The surface covered by this nanobody was mostly helical, with exposed aromatic and aliphatic side chains set among charged ones and a strand running along one edge. It belonged to a stress responsive A/B barrel domain protein from Eubacteriales.

Target sequence: MVKHIVCYKFKDNSRENLDRATAALLSMRFNVPQVLSVEAGADFVGSARSYDLALAVTLKSREDLEEYQKNEFHCKEVKPVMHELTEKSVSVDFEFDQA

Starting nanobody, numbered sequentially along the chain: QVQLQESGGGLVQAGGSLRLSCAASGSTEFIVGRGWYRQAPGKEREQVAGIFNKKFRKYADSVKGRFTISRDNDTVYLQMNSLKPEDTAVYYCAAYRFLPGYPYKLEEYWGQGTQVTVSS

Structure prediction before any mutation:
């Protein structure tokens, strides 16, 4: 199993922008076949090191992560929204055992 | 709570056409996408077509160029042309509802299905 985690820092972290981004991210569950699960949520702590929104995607393999990155919905409906709304992001991709 | 009702299934000869309809009722606010799925006996349910964010449409490779998804308010349609016996299945519509909040809720609703049978 592979976990793909992204934390986003928004240009403007208004409720409207966070909701719009979250809707785009969560809709990948139904539009990207390689996505086994997707979670997204706005930060509620707001500390000096906090980002604004996190994404966690579960995929079956590293190969499926590559297909996820190329997916038409991801490229056309998700990346443009995130690029418009965010100023930077950080990510971690790791393998884990499904117990 | 969302209720979905499919209609338009039936028996048709190969090469023919059918138009499926799916009306949504109830709490239809925050529906972000609609889809059509099918399940043939002994097979897993597969997505046939979907429409998201008003304009993004997707199709299974097996139906591209033959099937068209469209939406008019709370009703979605699946126009199925050049039907083949392998298109025989129960067709289900789905709706995906996104409830903003903390935590966000993504809900999935299904119709009861409508039978499509394509004879040789």
């Amino acid at each position: 199993m592979v976990k793909h985690i992204v934390c986003y820092k928004f240009k403007d972290n208004s409720r409207e922008n966070l909701d719009r981004a979250t809707a785009a991210l969560l809709s990948m569950r139904f539009n990207v076949p390689q996505v086994l699960s997707v979670e997204a949520g706005a930060d509620f702590v707001g500390s000096a090191r906090s980002y604004d929104l996190a994404l966690a995607v579960t995929l079956k393999s590293r190969e499926d992560l590559e297909e996820y990155q190329k997916n038409e919905f991801h490229c056309k409906e998700v990346k443009p929204v995130m690029h418009e709304l965010t100023e930077k992001s950080v990510s971690v991709d790791f393998e884990f055992d499904q117990a | 709570q969302v209720q979905l009702q499919e209609s338009g299934g039936g028996l048709v000869q190969a090469g023919g056409s059918l138009r499926l309809s799916c009306a949504a009722s109830g709490s239809t606010e925050f529906i972000v996408g609609r889809g059509w799925y099918r399940q043939a006996p002994g097979k897993e349910r597969e997505q046939v077509a979907g429409i998201f964010n008003k304009k993004f449409r997707k199709y299974a490779d097996s139906v591209k160029g033959r099937f068209t998804i469209s939406r008019d308010n709370d009703t979605v349609y699946l126009q199925m042309n050049s039907l083949k016996p392998e298109d025989t299945a129960v067709y289900y519509c789905a709706a995906y509802r996104f409830l903003p909040g903390y935590p966000y809720k993504l809900e999935e609703y299904w119709g009861q299905g409508t039978q499509v049978t394509v004879s040789s």

All structures, and every gain or loss in binding, were computational predictions that no experiment checked.

At the start, the binder's Phe52, Tyr96 and Leu106 gathered around target Phe30. In CDR2, Phe56 lay against target Glu72, Phe73 and Glu77. In CDR3, Tyr104 hydrogen-bonded to target Asp19, and Glu108 formed a salt bridge with target Arg29.

## Variant 1

Phe98→Tyr and Leu106→Ser, both in CDR3, together underperformed the starting design in silico. Phe98 had rested on target Thr22, Ala23 and Leu26, and Leu106 on target Leu26 and Phe30. The variant had no reliable pose, but adding hydroxyls and shrinking the leucine probably suited this largely nonpolar patch poorly.

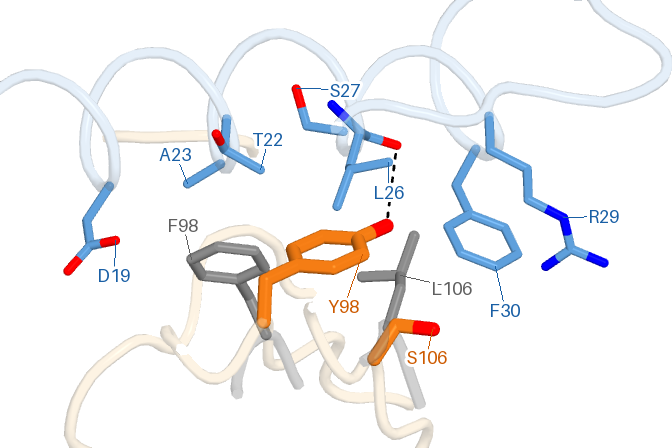
Phe98→Tyr and Leu106→Ser, with old side chains gray, new ones orange, and target residues including Thr22, Leu26 and Phe30 blue. Here and below, any dashes link polar atoms that lie close in one sampled model; the text goes by what most predictions agree on, which may be fewer bonds.

## Variant 2

Pairing Asn53→Asp in CDR2 with Leu106→Gln also underperformed, so the start remained the working design. Asn53 had hydrogen-bonded to target Glu77, which an aspartate might repel, while glutamine put an amide where leucine had covered hydrophobic surface. With the new pose uncertain, either could have been responsible.

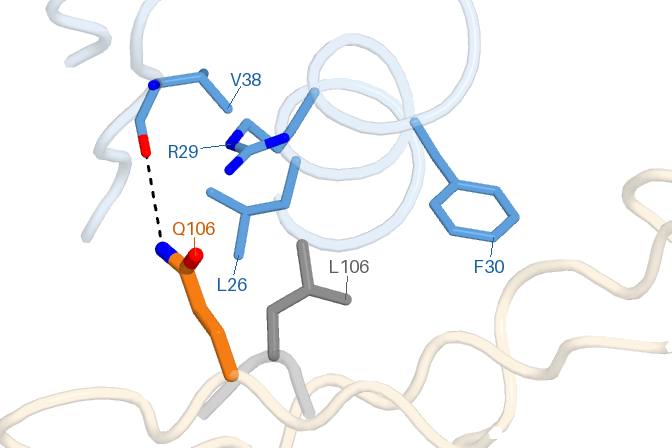
Leu106→Gln beside target Leu26, Arg29 and Phe30.

## Variant 3

A single CDR2 mutation, Lys58→Asn, outperformed the start in silico and was carried forward. Lysine had hydrogen-bonded to the backbone of target Asn31, a residue the asparagine only grazed. Elsewhere, binder Gln47 and Tyr104 gained hydrogen bonds to the backbones of target Phe30 and Asp19, respectively, while binder Asn53 lost its bond to target Glu77. The shorter, neutral side chain may have let the whole binder settle differently.

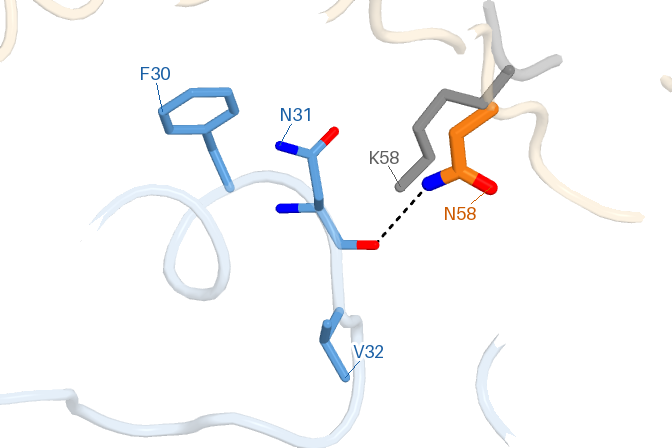
Lys58→Asn near target Phe30, Asn31 and Val32.

## Variant 4

With Tyr96→Leu, Phe98→Tyr and Tyr104→Ile in CDR3, the nanobody underperformed the new working design by a wide margin. Tyr96 had touched target Phe30, and the other two had lain against target Asp19 and Thr22. No dependable pose emerged, but isoleucine lacks the hydroxyl that suits tyrosine to bonding with that aspartate, one plausible cost.

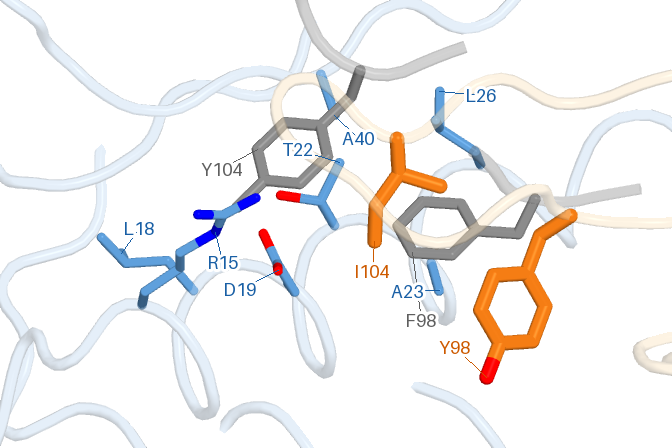
Tyr104→Ile and Phe98→Tyr with target Asp19, Thr22 and Ala23.

## Variant 5

Phe56→Tyr in CDR2 and Tyr102→Asp in CDR3 underperformed in silico. Phe56 had lain against target Phe73 and the nearby glutamates, where an extra hydroxyl may have been hard to accommodate. Tyr102 had only brushed target Arg15 and Ala42. The variant could not be placed reliably, leaving the cause open.

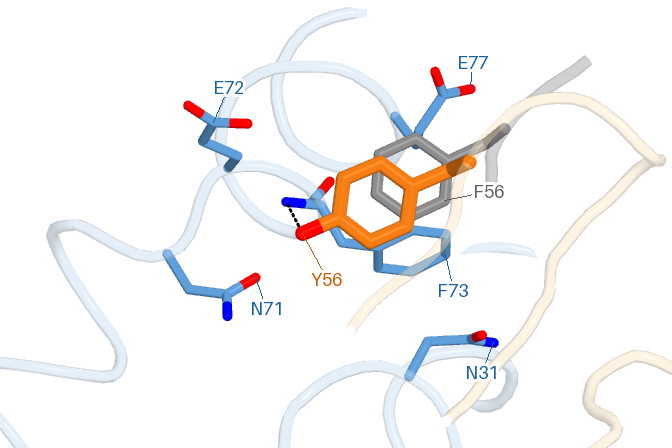
Phe56→Tyr among target Glu72, Phe73 and Glu77.

## Variant 6

Combining Gly33→Leu in CDR1 with Tyr96→Phe and Phe98→Gly gave a variant that heavily underperformed. Gly33 had made no lasting contact, whereas Phe98 had covered target Asp19, Thr22 and Ala23. Glycine removed that cover and may have loosened CDR3, while the ring facing target Phe30 lost its hydroxyl. The resulting arrangement was unresolved.

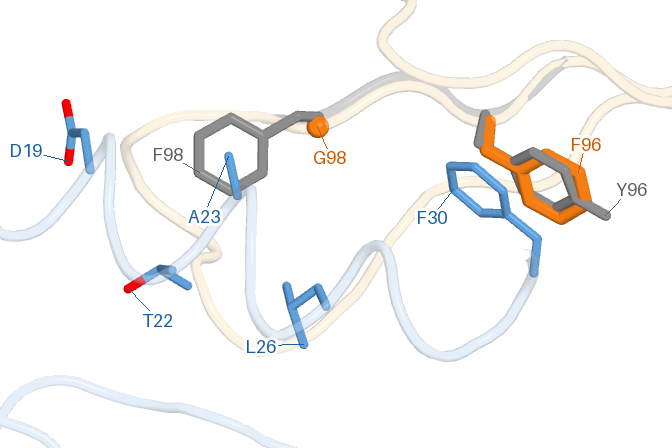
Phe98→Gly and Tyr96→Phe, laid onto the earlier design's pose, with target Asp19, Ala23 and Phe30.

## Variant 7

Phe56→Tyr, Tyr104→Ile and Leu106→Val greatly underperformed the working design in silico. The original residues had met target Phe73, Asp19 and Leu26, respectively, so the mutations spanned the site. No pose was trustworthy, though the shorter valine and the loss of tyrosine's hydrogen bonding could both have contributed.

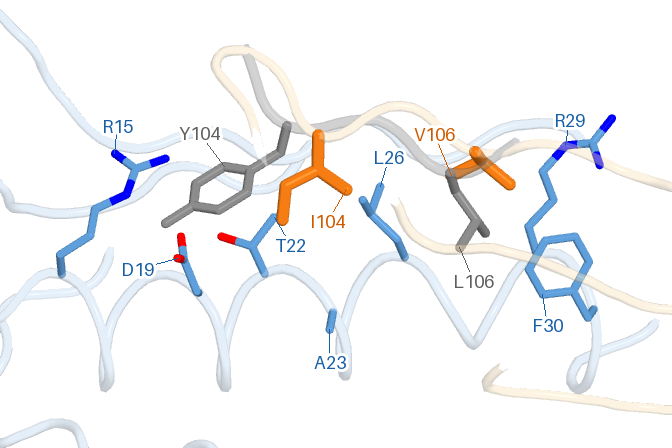
Tyr104→Ile and Leu106→Val opposite target Asp19, Thr22, Leu26 and Phe30.

## Variant 8

The variant carrying Phe52→Glu, Phe56→Leu and Phe98→Tyr also underperformed severely. Both CDR2 phenylalanines had leaned on target Phe73, with Phe52 also reaching target Ser27. The new contacts were uncertain, but removing both rings and bringing a negative charge toward the target's glutamates probably made a poor match.

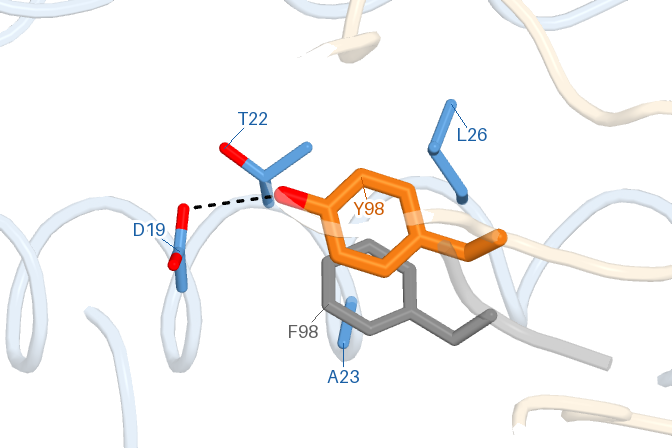
Phe98→Tyr next to target Asp19, Thr22, Ala23 and Leu26.

## Variant 9

Gly33→Gln, Phe52→Tyr and Pro103→Tyr, one in each CDR, outperformed in silico, and all entered the working design. Where glycine had offered no side chain, Gln33 lay against target Phe30 and hydrogen-bonded to target Asn31. Tyr52 preserved the ring's contacts with target Ser27 and Phe73 and extended to Glu77. Binder position 103 made no consistent contact before or after. The contacts therefore pointed to the first two mutations, although neither was tested alone.

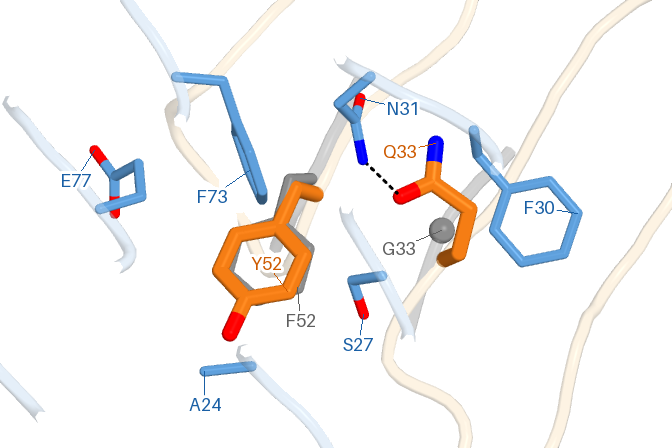
Phe52→Tyr and Gly33→Gln with target Ser27, Phe30, Asn31, Phe73 and Glu77.

## Variant 10

Pro100→Arg and Gly101→Gln in CDR3 roughly matched the working design and were not kept. Proline had skimmed target Arg15 and Asp19; arginine formed a salt bridge with that aspartate but also approached the like charge of Arg15. Binder position 101 lost its backbone hydrogen bond to target Asp19, while the binder's own Phe30 gained contact there. Gains and costs seemed to cancel.

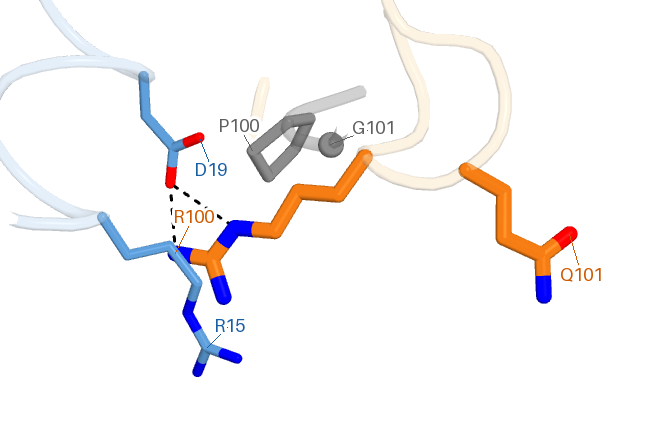
Pro100→Arg and Gly101→Gln near target Arg15 and Asp19, with the old binder laid onto the new pose.

## Variant 11

In silico, Gln33→Lys with Tyr102→Gly underperformed by a long way. Gln33 had engaged target Phe30 and Asn31, whereas Tyr102 had scarcely reached target Arg15. No convincing pose was found. A charged lysine may have been a poor substitute for the amide, and glycine may have made CDR3 too flexible.

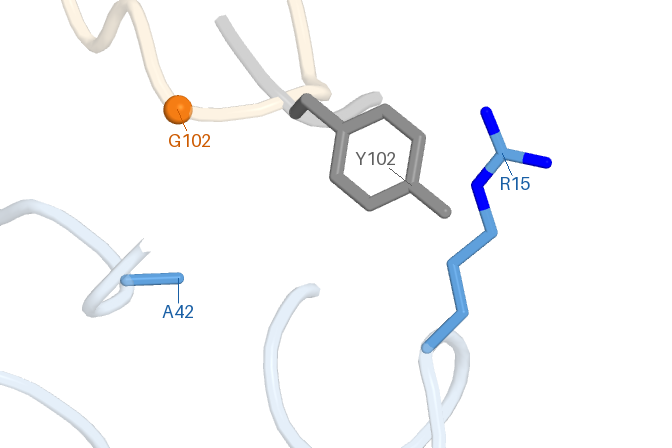
Tyr102→Gly alongside target Arg15 and Ala42.

## Variant 12

Phe56→Met together with Tyr96→Gly strongly underperformed. Phe56 had by now been contacting target Asn31 as well as Glu72, Phe73 and Glu77, and Tyr96 still lay on target Phe30. Although the variant's placement was unclear, neither flexible methionine nor glycine seemed likely to replace the broad, flat face of a ring.

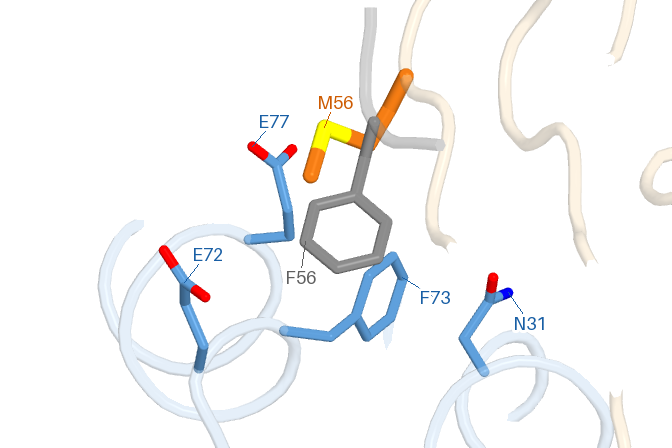
Phe56→Met amid target Asn31, Glu72, Phe73 and Glu77.

## Variant 13

Introducing Tyr52→Asn and Tyr96→Asn made the nanobody underperform sharply in silico. These tyrosines had met target Phe73 and Phe30, respectively. Asparagine can hydrogen-bond but offers little nonpolar surface, so lost aromatic packing was a reasonable inference, with no firm pose to confirm it.

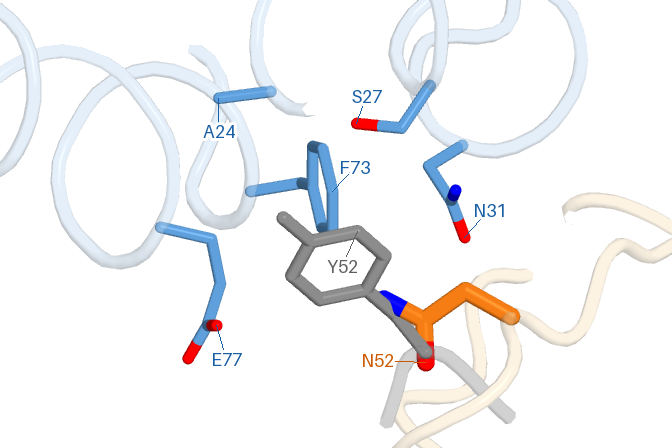
Tyr52→Asn facing target Ser27, Phe73 and Glu77.

## Variant 14

Phe56→Leu, Asn58→Gly and Tyr104→Ile underperformed by a large margin. They removed the ring against target Phe73, the asparagine now hydrogen-bonded to target Asn31, and a tyrosine that in this working design rested on target Thr22 and Leu26. The complex could not be modelled with confidence, and any of these losses might have mattered.

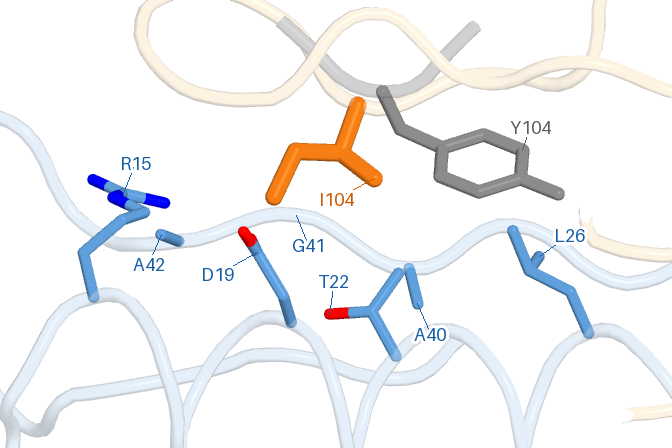
Tyr104→Ile with target Asp19, Thr22, Leu26 and Ala40.

## Variant 15

The CDR2 pair Tyr52→Leu and Phe56→Ile greatly underperformed in silico. Both rings had pressed against target Phe73 and Glu77. Their replacements were hydrophobic yet gave no settled pose, suggesting that this helix called for aromatic shape and reach at one or both positions.

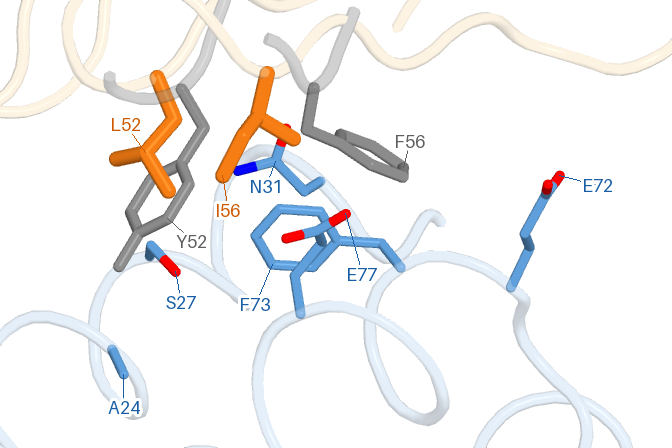
Tyr52→Leu and Phe56→Ile beside target Ser27, Glu72, Phe73 and Glu77.

## Variant 16

Asn58→Tyr, Gly101→Asn and Tyr102→Glu performed about level with the working design, which stayed unchanged. Tyr58 traded a hydrogen bond to target Asn31 for packing against Asn31 and Pro33. Asn101 bonded to target Arg15 in place of glycine's backbone bond to target Asp19, and Glu102 gave up only a faint contact. These looked like even exchanges.

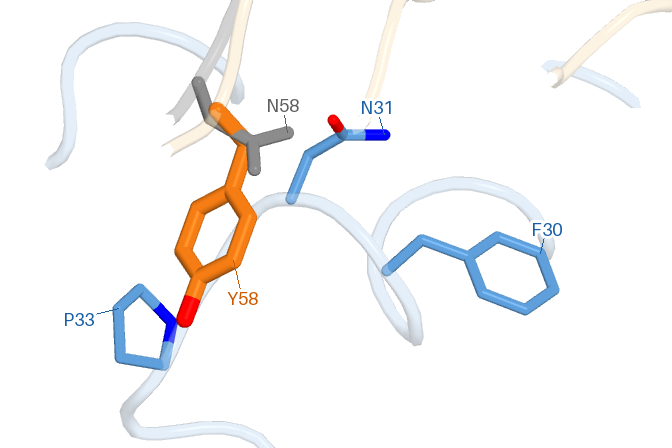
Asn58→Tyr near target Phe30, Asn31 and Pro33.

## Variant 17

Phe30→Arg in the binder's CDR1 and Phe98→Leu in CDR3 far outperformed the working design in silico, and both were kept. Binder Phe30 had made no stable contact, and arginine merely grazed target Asp19. Phe98 had lain on target Ala23 and Phe30, whereas leucine sat against target Asp19.

Those local changes hardly explained so large a gain, but CDR3 also formed new hydrogen bonds. The Gly101 backbone and Tyr104 both bonded to target Arg15, and the Tyr104 backbone paired with that of target Ala40. The smaller leucine may have let the loop settle against the target's strand, though the arginine's share could not be separated.

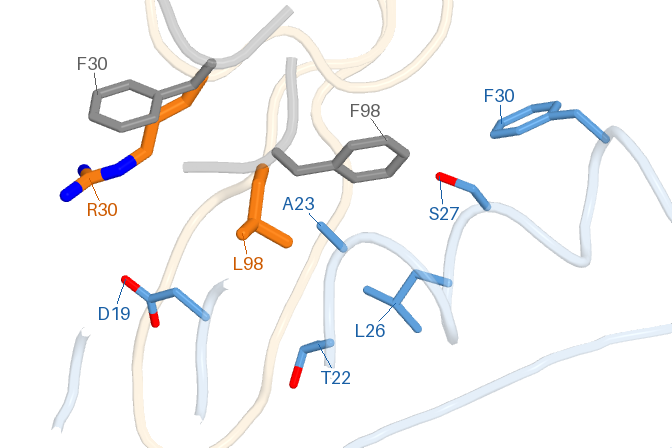
Binder Phe98→Leu and Phe30→Arg with target Asp19, Thr22, Ala23 and Phe30.

## The final design and its site

Variant 17 was the best overall and far outperformed the start in silico. It carried Phe30→Arg, Gly33→Gln, Phe52→Tyr, Lys58→Asn, Phe98→Leu and Pro103→Tyr.

Final sequence: QVQLQESGGGLVQAGGSLRLSCAASGSTERIVQRGWYRQAPGKEREQVAGIYNKKFRNYADSVKGRFTISRDNDTVYLQMNSLKPEDTAVYYCAAYRLLPGYYYKLEEYWGQGTQVTVSS

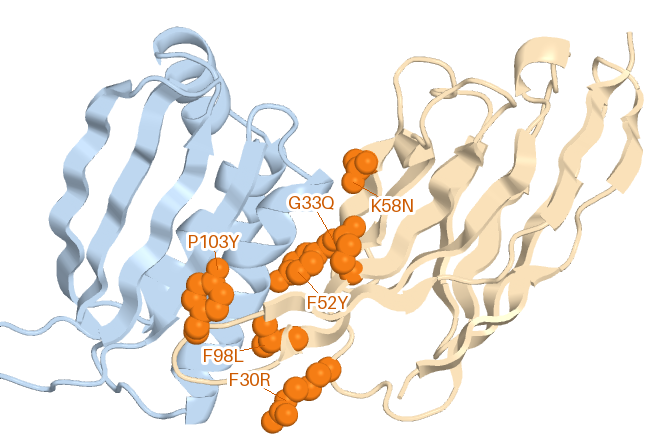
The whole final complex, with the target pale blue, the binder pale orange, and side chains that differ from the start as orange spheres.

The predictions favored a binder that covered the target's exposed rings. In the confidently modelled final complex, aromatic Tyr52 and Phe56 met target Phe73, while Tyr96 and aliphatic Leu106 met target Phe30. Neutral amides at binder positions 33, 47 and 58 hydrogen-bonded around target Phe30 and Asn31, and binder Glu108 paired with target Arg29. Of the mutations, only Lys58→Asn was tested alone.

In CDR3, the predictions favored a loop with leucine at 98 and tyrosine at 104 against target Asp19. The backbones of binder Tyr102 and Tyr104 paired with target Ala42 and Ala40, and binder Tyr103 bonded to target Glu39.

The changes to avoid, all judged in combinations, were removing the rings at binder positions 52 and 104, replacing Phe56 or Tyr96 even with close relatives, making Leu106 smaller or polar, and placing lysine at 33 or tyrosine or glycine at 98. Overall, the predictions favored broad hydrophobic cover over the helices, bordered by hydrogen bonds to the target's side chains and backbone.